Engineer: The target is the archaeal molybdopterin synthase sulfur carrier subunit: MNIKIRAFGRYKDLMGKSEIKIKLKKGKTIWDVIDLLTEKYPILEKEKRFIIVSRNHTYASLETKLQDGDVITIFPPIVSGG

The starting antibody Fv, numbered sequentially along each chain, is: VH: EVQLVESGGGLVQPGGSLRLSCAASEFISSIPFMSWVRQAPGKGLEWVSVIDDEGDTDYADSVKGRFTISRDSSKNTLYLQMNSLRAEDTAVYYCARGTSSGYFDYWGQGTLVTVSS VL: DIQMTQPPSPLFASVGDRVTITCRASQSIYPFLAWYQQKPGKAPKLLIYKASTLQSGVPSRFSGSGSETEFTLTISSLQPDDFATYYCQQYVEDPDTFGQGTKVEIK

This is the structural model for those sequences.
Amino acid sequence: MNIKIRAFGRYKDLMGKSEIKIKLKKGKTIWDVIDLLTEKYPILEKEKRFIIVSRNHTYASLETKLQDGDVITIFPPIVSGG
Amino acid sequence: EVQLVESGGGLVQPGGSLRLSCAASEFISSIPFMSWVRQAPGKGLEWVSVIDDEGDTDYADSVKGRFTISRDSSKNTLYLQMNSLRAEDTAVYYCARGTSSGYFDYWGQGTLVTVSS
Amino acid sequence: DIQMTQPPSPLFASVGDRVTITCRASQSIYPFLAWYQQKPGKAPKLLIYKASTLQSGVPSRFSGSGSETEFTLTISSLQPDDFATYYCQQYVEDPDTFGQGTKVEIK
């Protein structure tokens, strides 16, 4: 299945790209996408538990199974002053 | 701990049929992938077939049209129906549990299938 | 299909040696690589998944590393229990494919 990964905010800068296309077998989840990204871009490893993820414009759990054509978007968390 | 126990191997003539069984210690319908992987004598591992938790199946090109994977949730058992057997199908057949990501974390002991005149 | 290549068997070693086994993929698979150990007459046993993550219960002398298409399994100090055949497997896309295996034998 073909998956599109989009990066927003500082993640776009850290990765040097706004979009990546990948091919993955059935059964892979958003966890697998995060694992792929943090292994390919080690700077993201410290962000791993804070990454906000949407699937096709809807917030999604990391256990969500991927489907062909899915667009997975990663966002940094918003930090507010006190 | 997951336990997987294969049975149904034996000696069969070319063109014959066998059905392999794999009994699982956990509920088989909730397992992301159940696969058959075979190993010819003195050779490496070759993936044969898979059934997922939605009931979708797939097969290696070498066995398509001859082998059928299935499961029976009431018996908690995976099956491999092997028809039109050939000498090159001679192997130890393992059932293996696959994680959602796709690697095999538990394997059965294997059952030997010998296809010979 | 993704081809997985391991060095020719056997690899001869002595107890206490540092042993390195390599595996090459025909295209990028990182990090979706697993390593299995198989002893004669036994089923394969998962050692490492995700290229470098040890499966529960696997001794710490085993480690995995790699990038893109090139992967290694390392045994830091070979023990008598480690004489076996080692297989790599890609699980990035179907069909699942295995390396041909690398047998570690006593020197």

Analyst: All structures and binding changes here are computed predictions, unconfirmed by measurement.

Engineer: What happens in VL with phenylalanine in place of Pro31, tryptophan in place of Phe32 and asparagine in place of Val92?

Analyst: This variant is predicted to bind better, and all three replacements are kept. VL Phe31 retains proline's contacts with Leu36 and Glu39 on the target's helix and adds Asp35. VL Trp32 still rests against target Leu24, Lys28 and Asp32 but leaves Leu36, while VL Asn92 preserves the backbone hydrogen bond to target Lys25. Larger rings may cover the helix better, though no single replacement can be credited.

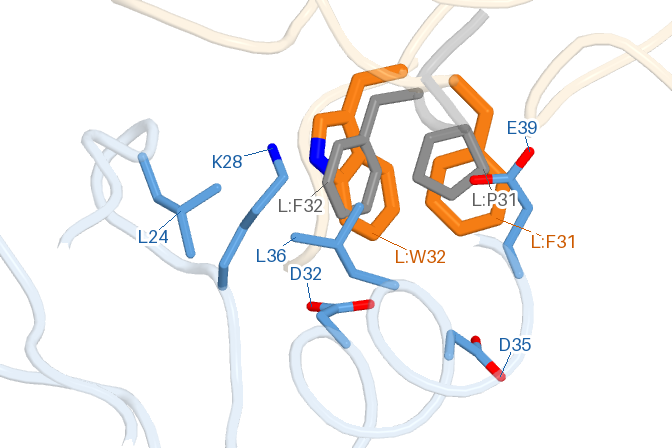
Phenylalanine in place of VL Pro31 and tryptophan in place of VL Phe32, with old side chains gray, new ones orange and target residues, including Asp32, Leu36 and Glu39, blue. Each close-up shows one of several predicted models, with close polar atoms joined by dashes; the description keeps to bonds found in a majority of the models.

Engineer: What about proline in place of VH Asp53, tyrosine in place of VL Lys50 and aspartate in place of VL Tyr91?

Analyst: The calculation strongly disfavors them. No reliable pose emerges, but removing the salt bridges from VH Asp53 to target Lys65 and from VL Lys50 to target Asp35 plausibly contributes.

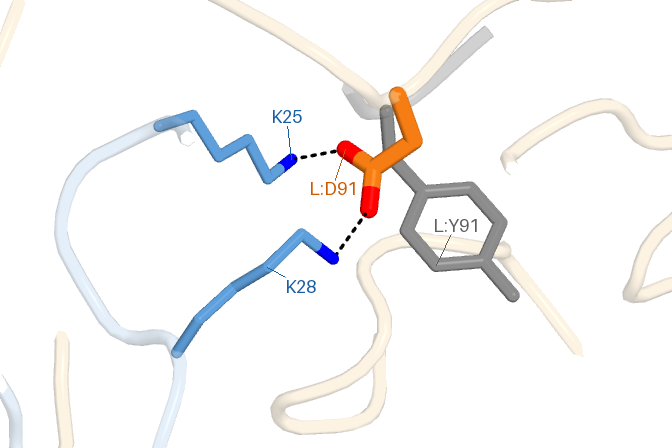
Aspartate in place of VL Tyr91, with target Lys25 and Lys28.

Engineer: And leucine in place of VH Asp52?

Analyst: It is predicted to be beneficial and carries forward. A salt bridge to target Lys26 gives way to packing, perhaps because leucine suits lysine's hydrocarbon stem. Neighboring contacts also shift: VH Asp56 loses its bridge to that lysine, and VH Glu54 gains one to target Lys65.

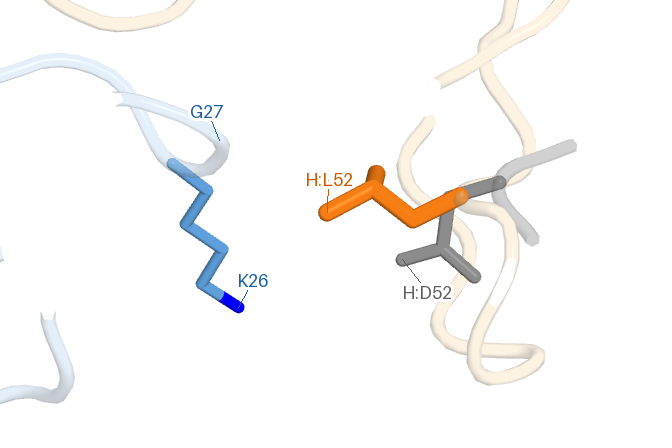
Leucine in place of VH Asp52, with target Lys26 and Gly27.

Engineer: How does serine in place of VL Phe31 fare?

Analyst: It is predicted to bind far worse than the best design so far. Serine forms hydrogen bonds to target Glu39 but gives up the ring's packing across Asp35, Leu36 and Glu39. Covering this helix appears to matter more than adding polar bonds.

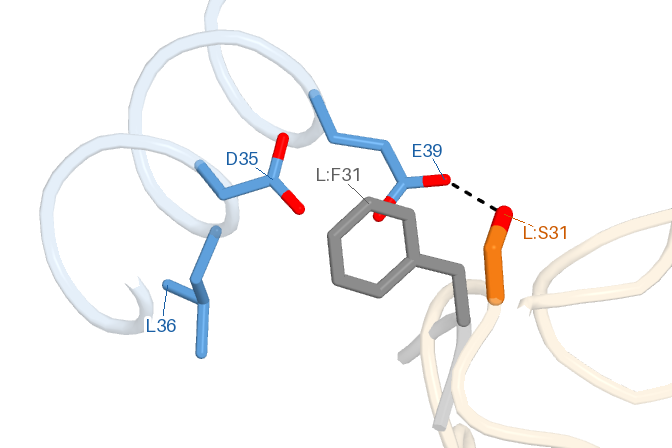
Serine in place of VL Phe31, with target Asp35, Leu36 and Glu39.

Engineer: What if VH has glutamine in place of Ser100 and lysine in place of Ser101?

Analyst: The pair is predicted to be very harmful. Both serines hydrogen-bond to target Lys28 through their backbones, and VH Ser101 also bonds to target Asp32. Longer side chains may not fit, but the variant's placement is too uncertain to tell.

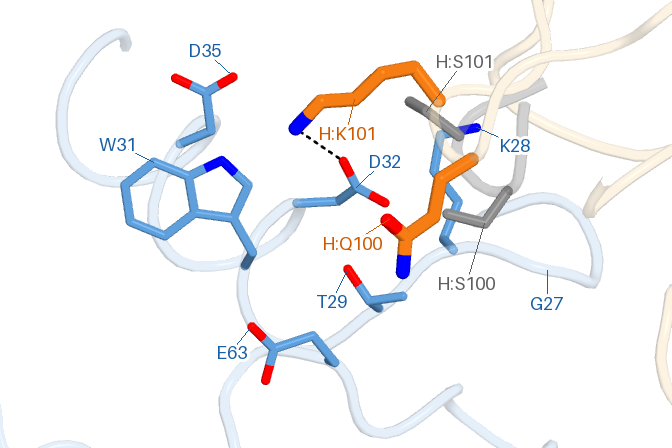
Glutamine in place of VH Ser100 and lysine in place of VH Ser101, near target Lys28 and Asp32.

Engineer: And glutamate in place of both VH Ser101 and VL Trp32, with tyrosine in place of VL Asp94?

Analyst: Predicted binding is far worse, with no dependable pose. Both glutamates replace residues touching target Asp32, so charge repulsion is plausible. Tyrosine also cannot reproduce the salt bridge from VL Asp94 to target Lys25.

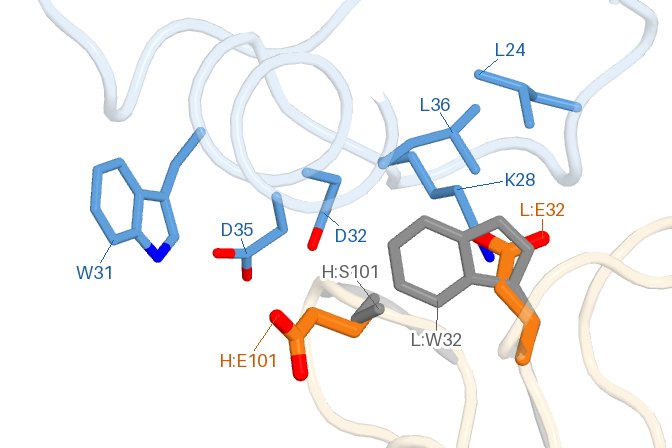
Glutamate in place of VH Ser101 and VL Trp32, overlaid on the earlier design's pose near target Lys28 and Asp32.

Engineer: What about asparagine in place of VH Ser100 and threonine in place of VH Ser101?

Analyst: These are predicted to be strongly deleterious. Asparagine loses the backbone bond to target Lys28. Threonine keeps its own but, despite having a hydroxyl, loses the bond to target Asp32. This loop seems to tolerate little extra bulk.

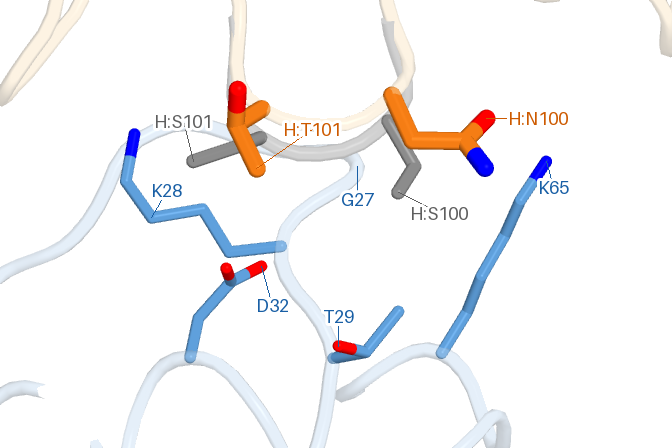
Asparagine in place of VH Ser100 and threonine in place of VH Ser101, near target Gly27, Lys28 and Asp32.

Engineer: What does leucine in place of VL Asn92 do?

Analyst: It is predicted to be neutral, so asparagine stays. The bond to target Lys25 persists, and since it joins two backbones, the side chain may matter little.

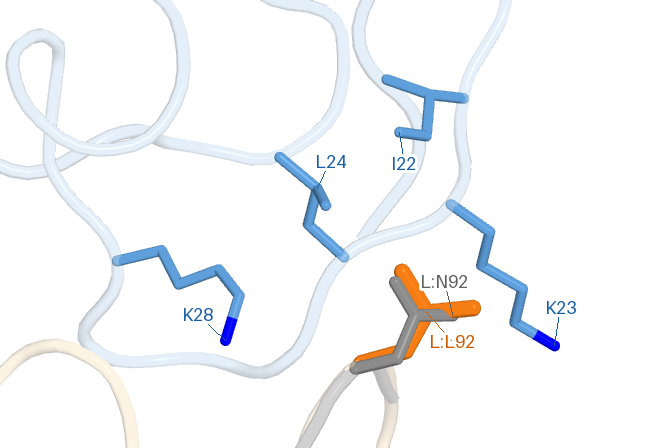
Leucine in place of VL Asn92, with target Ile22, Lys23, Leu24 and Lys28.

Engineer: And serine in place of VH Gly102?

Analyst: It is heavily disfavored by the calculation, which finds no convincing pose. Glycine only grazes target Lys25, so its contacts don't explain this. The loop may need glycine's small size or backbone freedom.

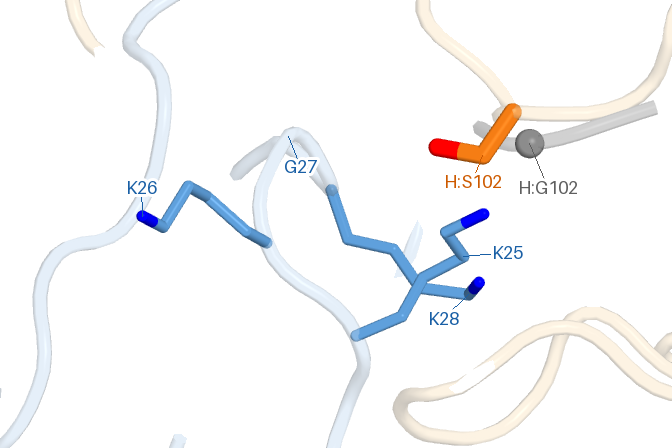
Serine in place of VH Gly102, with target Lys25 through Lys28.

Engineer: How about glutamate in place of VH Asp53 and valine in place of VL Glu93?

Analyst: Together they are predicted to be helpful, and both join the best design so far. VH Glu53 maintains the salt bridge to target Lys65. VL Val93 nestles against target Lys23, which the old glutamate hardly reached, and VL Trp32 picks up target Leu24 and Leu36. Added nonpolar contact may explain the gain.

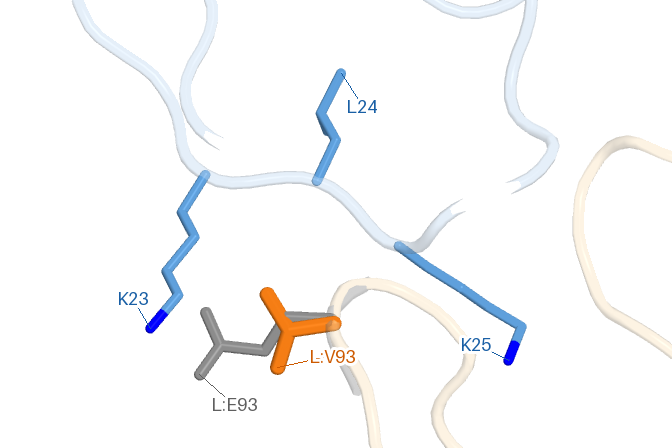
Valine in place of VL Glu93, with target Lys23, Leu24 and Lys25.

Engineer: What about aspartate in place of both VH Glu53 and VH Glu54?

Analyst: That is predicted to be harmless but is not adopted. VH Asp53 still pairs with target Lys65, while VH Asp54 loses its salt bridge, suggesting that one acidic partner suffices.

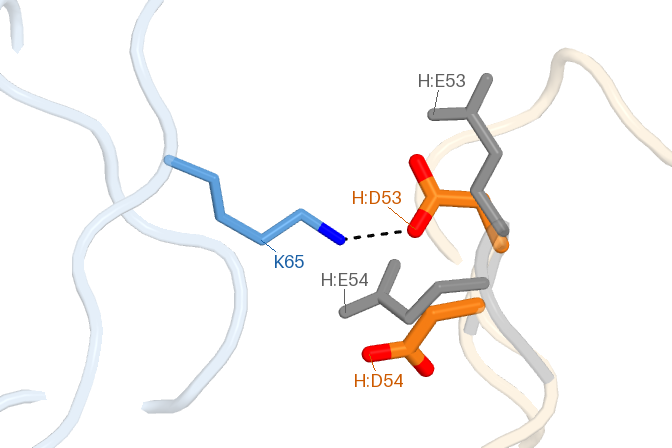
Aspartate in place of VH Glu53 and VH Glu54, with target Lys65.

Engineer: And asparagine in place of VH Ser100, leucine in place of VL Tyr91 and alanine in place of VL Asn92?

Analyst: This variant is predicted to bind much worse. Both VL positions keep their backbone bonds, but VH Asn100 again loses the one to target Lys28, and VL Asp94 loses its salt bridge to target Lys25. VH Asn100 is a suspect, though not isolated here.

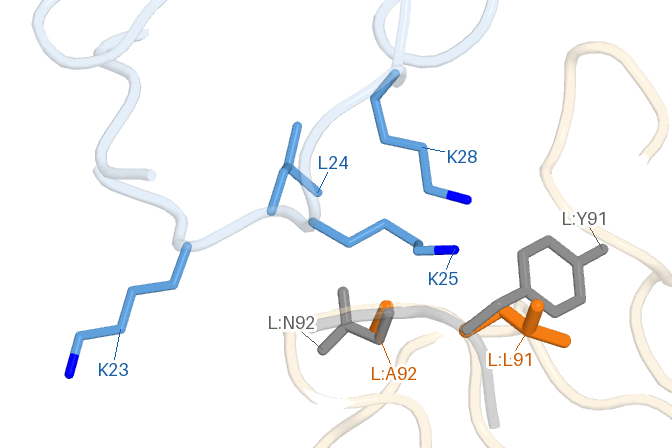
Leucine in place of VL Tyr91 and alanine in place of VL Asn92, near target Lys25 and Lys28.

Engineer: What comes of histidine in place of VH Phe33 and aspartate in place of VH Glu53?

Analyst: The predicted effect is neutral, and neither is kept. Histidine gives up packing against target Lys25, while aspartate holds the bridge to target Lys65. A regained salt bridge from VH Asp56 to target Lys26 may compensate.

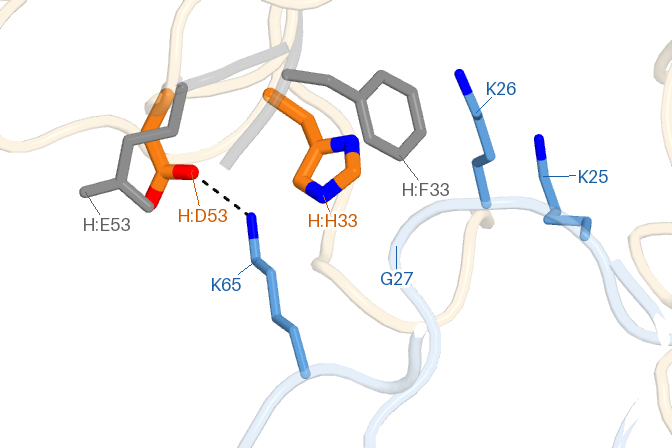
Histidine in place of VH Phe33 and aspartate in place of VH Glu53, near target Lys25 and Lys65.

Engineer: And isoleucine in place of VH Leu52, glutamine in place of VH Gly102 and leucine in place of VL Tyr30?

Analyst: The combination is predicted to be very harmful. Isoleucine lies against target Lys26, and glutamine adds hydrogen bonds to target Lys25 and Lys26. However, VL Leu30 lacks tyrosine's contact with target Ile22, and VH Ser100 loses its bond to target Lys28. Replacing glycine may distort the loop, which would also fit the serine result.

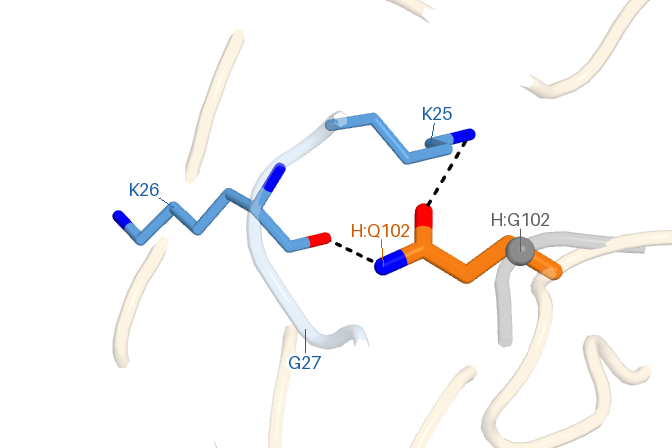
Glutamine in place of VH Gly102, with target Lys25, Lys26 and Gly27.

Engineer: What about glutamine in place of VH Phe33, tyrosine in place of VL Phe31 and phenylalanine in place of VL Trp32?

Analyst: The calculation strongly disfavors this variant. VH Gln33 only brushes target Lys25, VL Tyr31 loses target Asp35 and Leu36, and VL Phe32 loses target Ile22. Reduced packing is the likely cause, though the three effects cannot be separated.

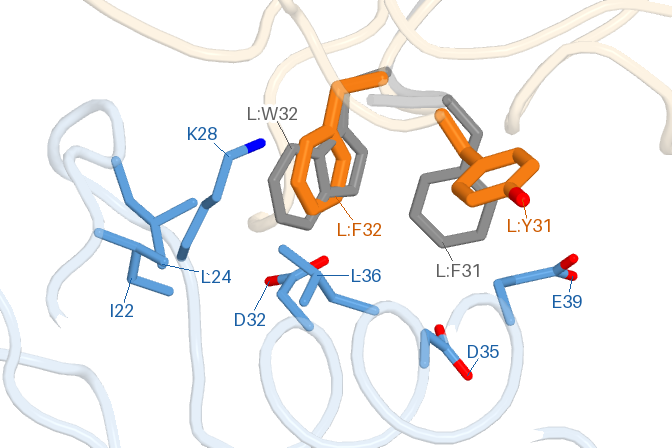
Tyrosine in place of VL Phe31 and phenylalanine in place of VL Trp32, near target Ile22, Asp35 and Leu36.

Engineer: Which design is best overall?

Analyst: The one carrying VH Leu52 and Glu53 with VL Phe31, Trp32, Asn92 and Val93, predicted to bind far better than the start: VH: EVQLVESGGGLVQPGGSLRLSCAASEFISSIPFMSWVRQAPGKGLEWVSVILEEGDTDYADSVKGRFTISRDSSKNTLYLQMNSLRAEDTAVYYCARGTSSGYFDYWGQGTLVTVSS VL: DIQMTQPPSPLFASVGDRVTITCRASQSIYFWLAWYQQKPGKAPKLLIYKASTLQSGVPSRFSGSGSETEFTLTISSLQPDDFATYYCQQYNVDPDTFGQGTKVEIK

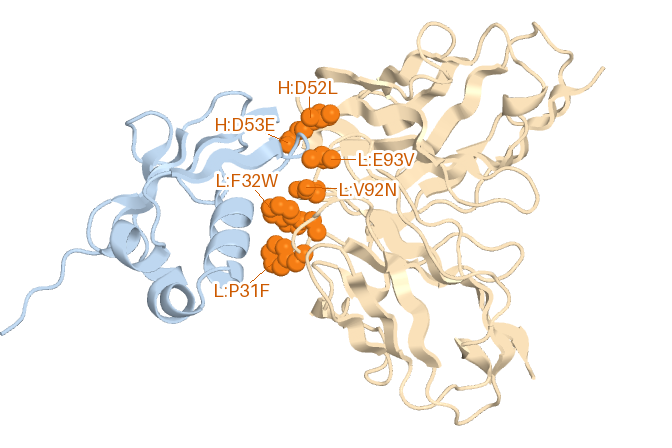
The final complex, with the target pale blue, the binder pale orange and side chains that differ from the start as orange spheres.

Engineer: What does this target want from a binder?

Analyst: The predictions favor aromatic coverage of the target's helix and nearby strand by VL Tyr30, Phe31 and Trp32, with the clearest evidence for Phe31. Around the target's lysines they favor a mix: acids at VL 94 and 96 for Lys25 and at VH 53 for Lys65, but nonpolar side chains at VH 52 near Lys26 and possibly VL 93 against Lys23.

They also favor small residues at VH Ser100, Ser101 and Gly102, preserving hydrogen bonds to target Lys28 and Asp32. VL 92 bonds through its backbone and accepts asparagine or leucine, whereas VL Tyr91 and Lys50 are safest retained. The predictions argue against enlarging those three VH residues, trading ring packing for polar bonds and, more tentatively, placing acids beside target Asp32.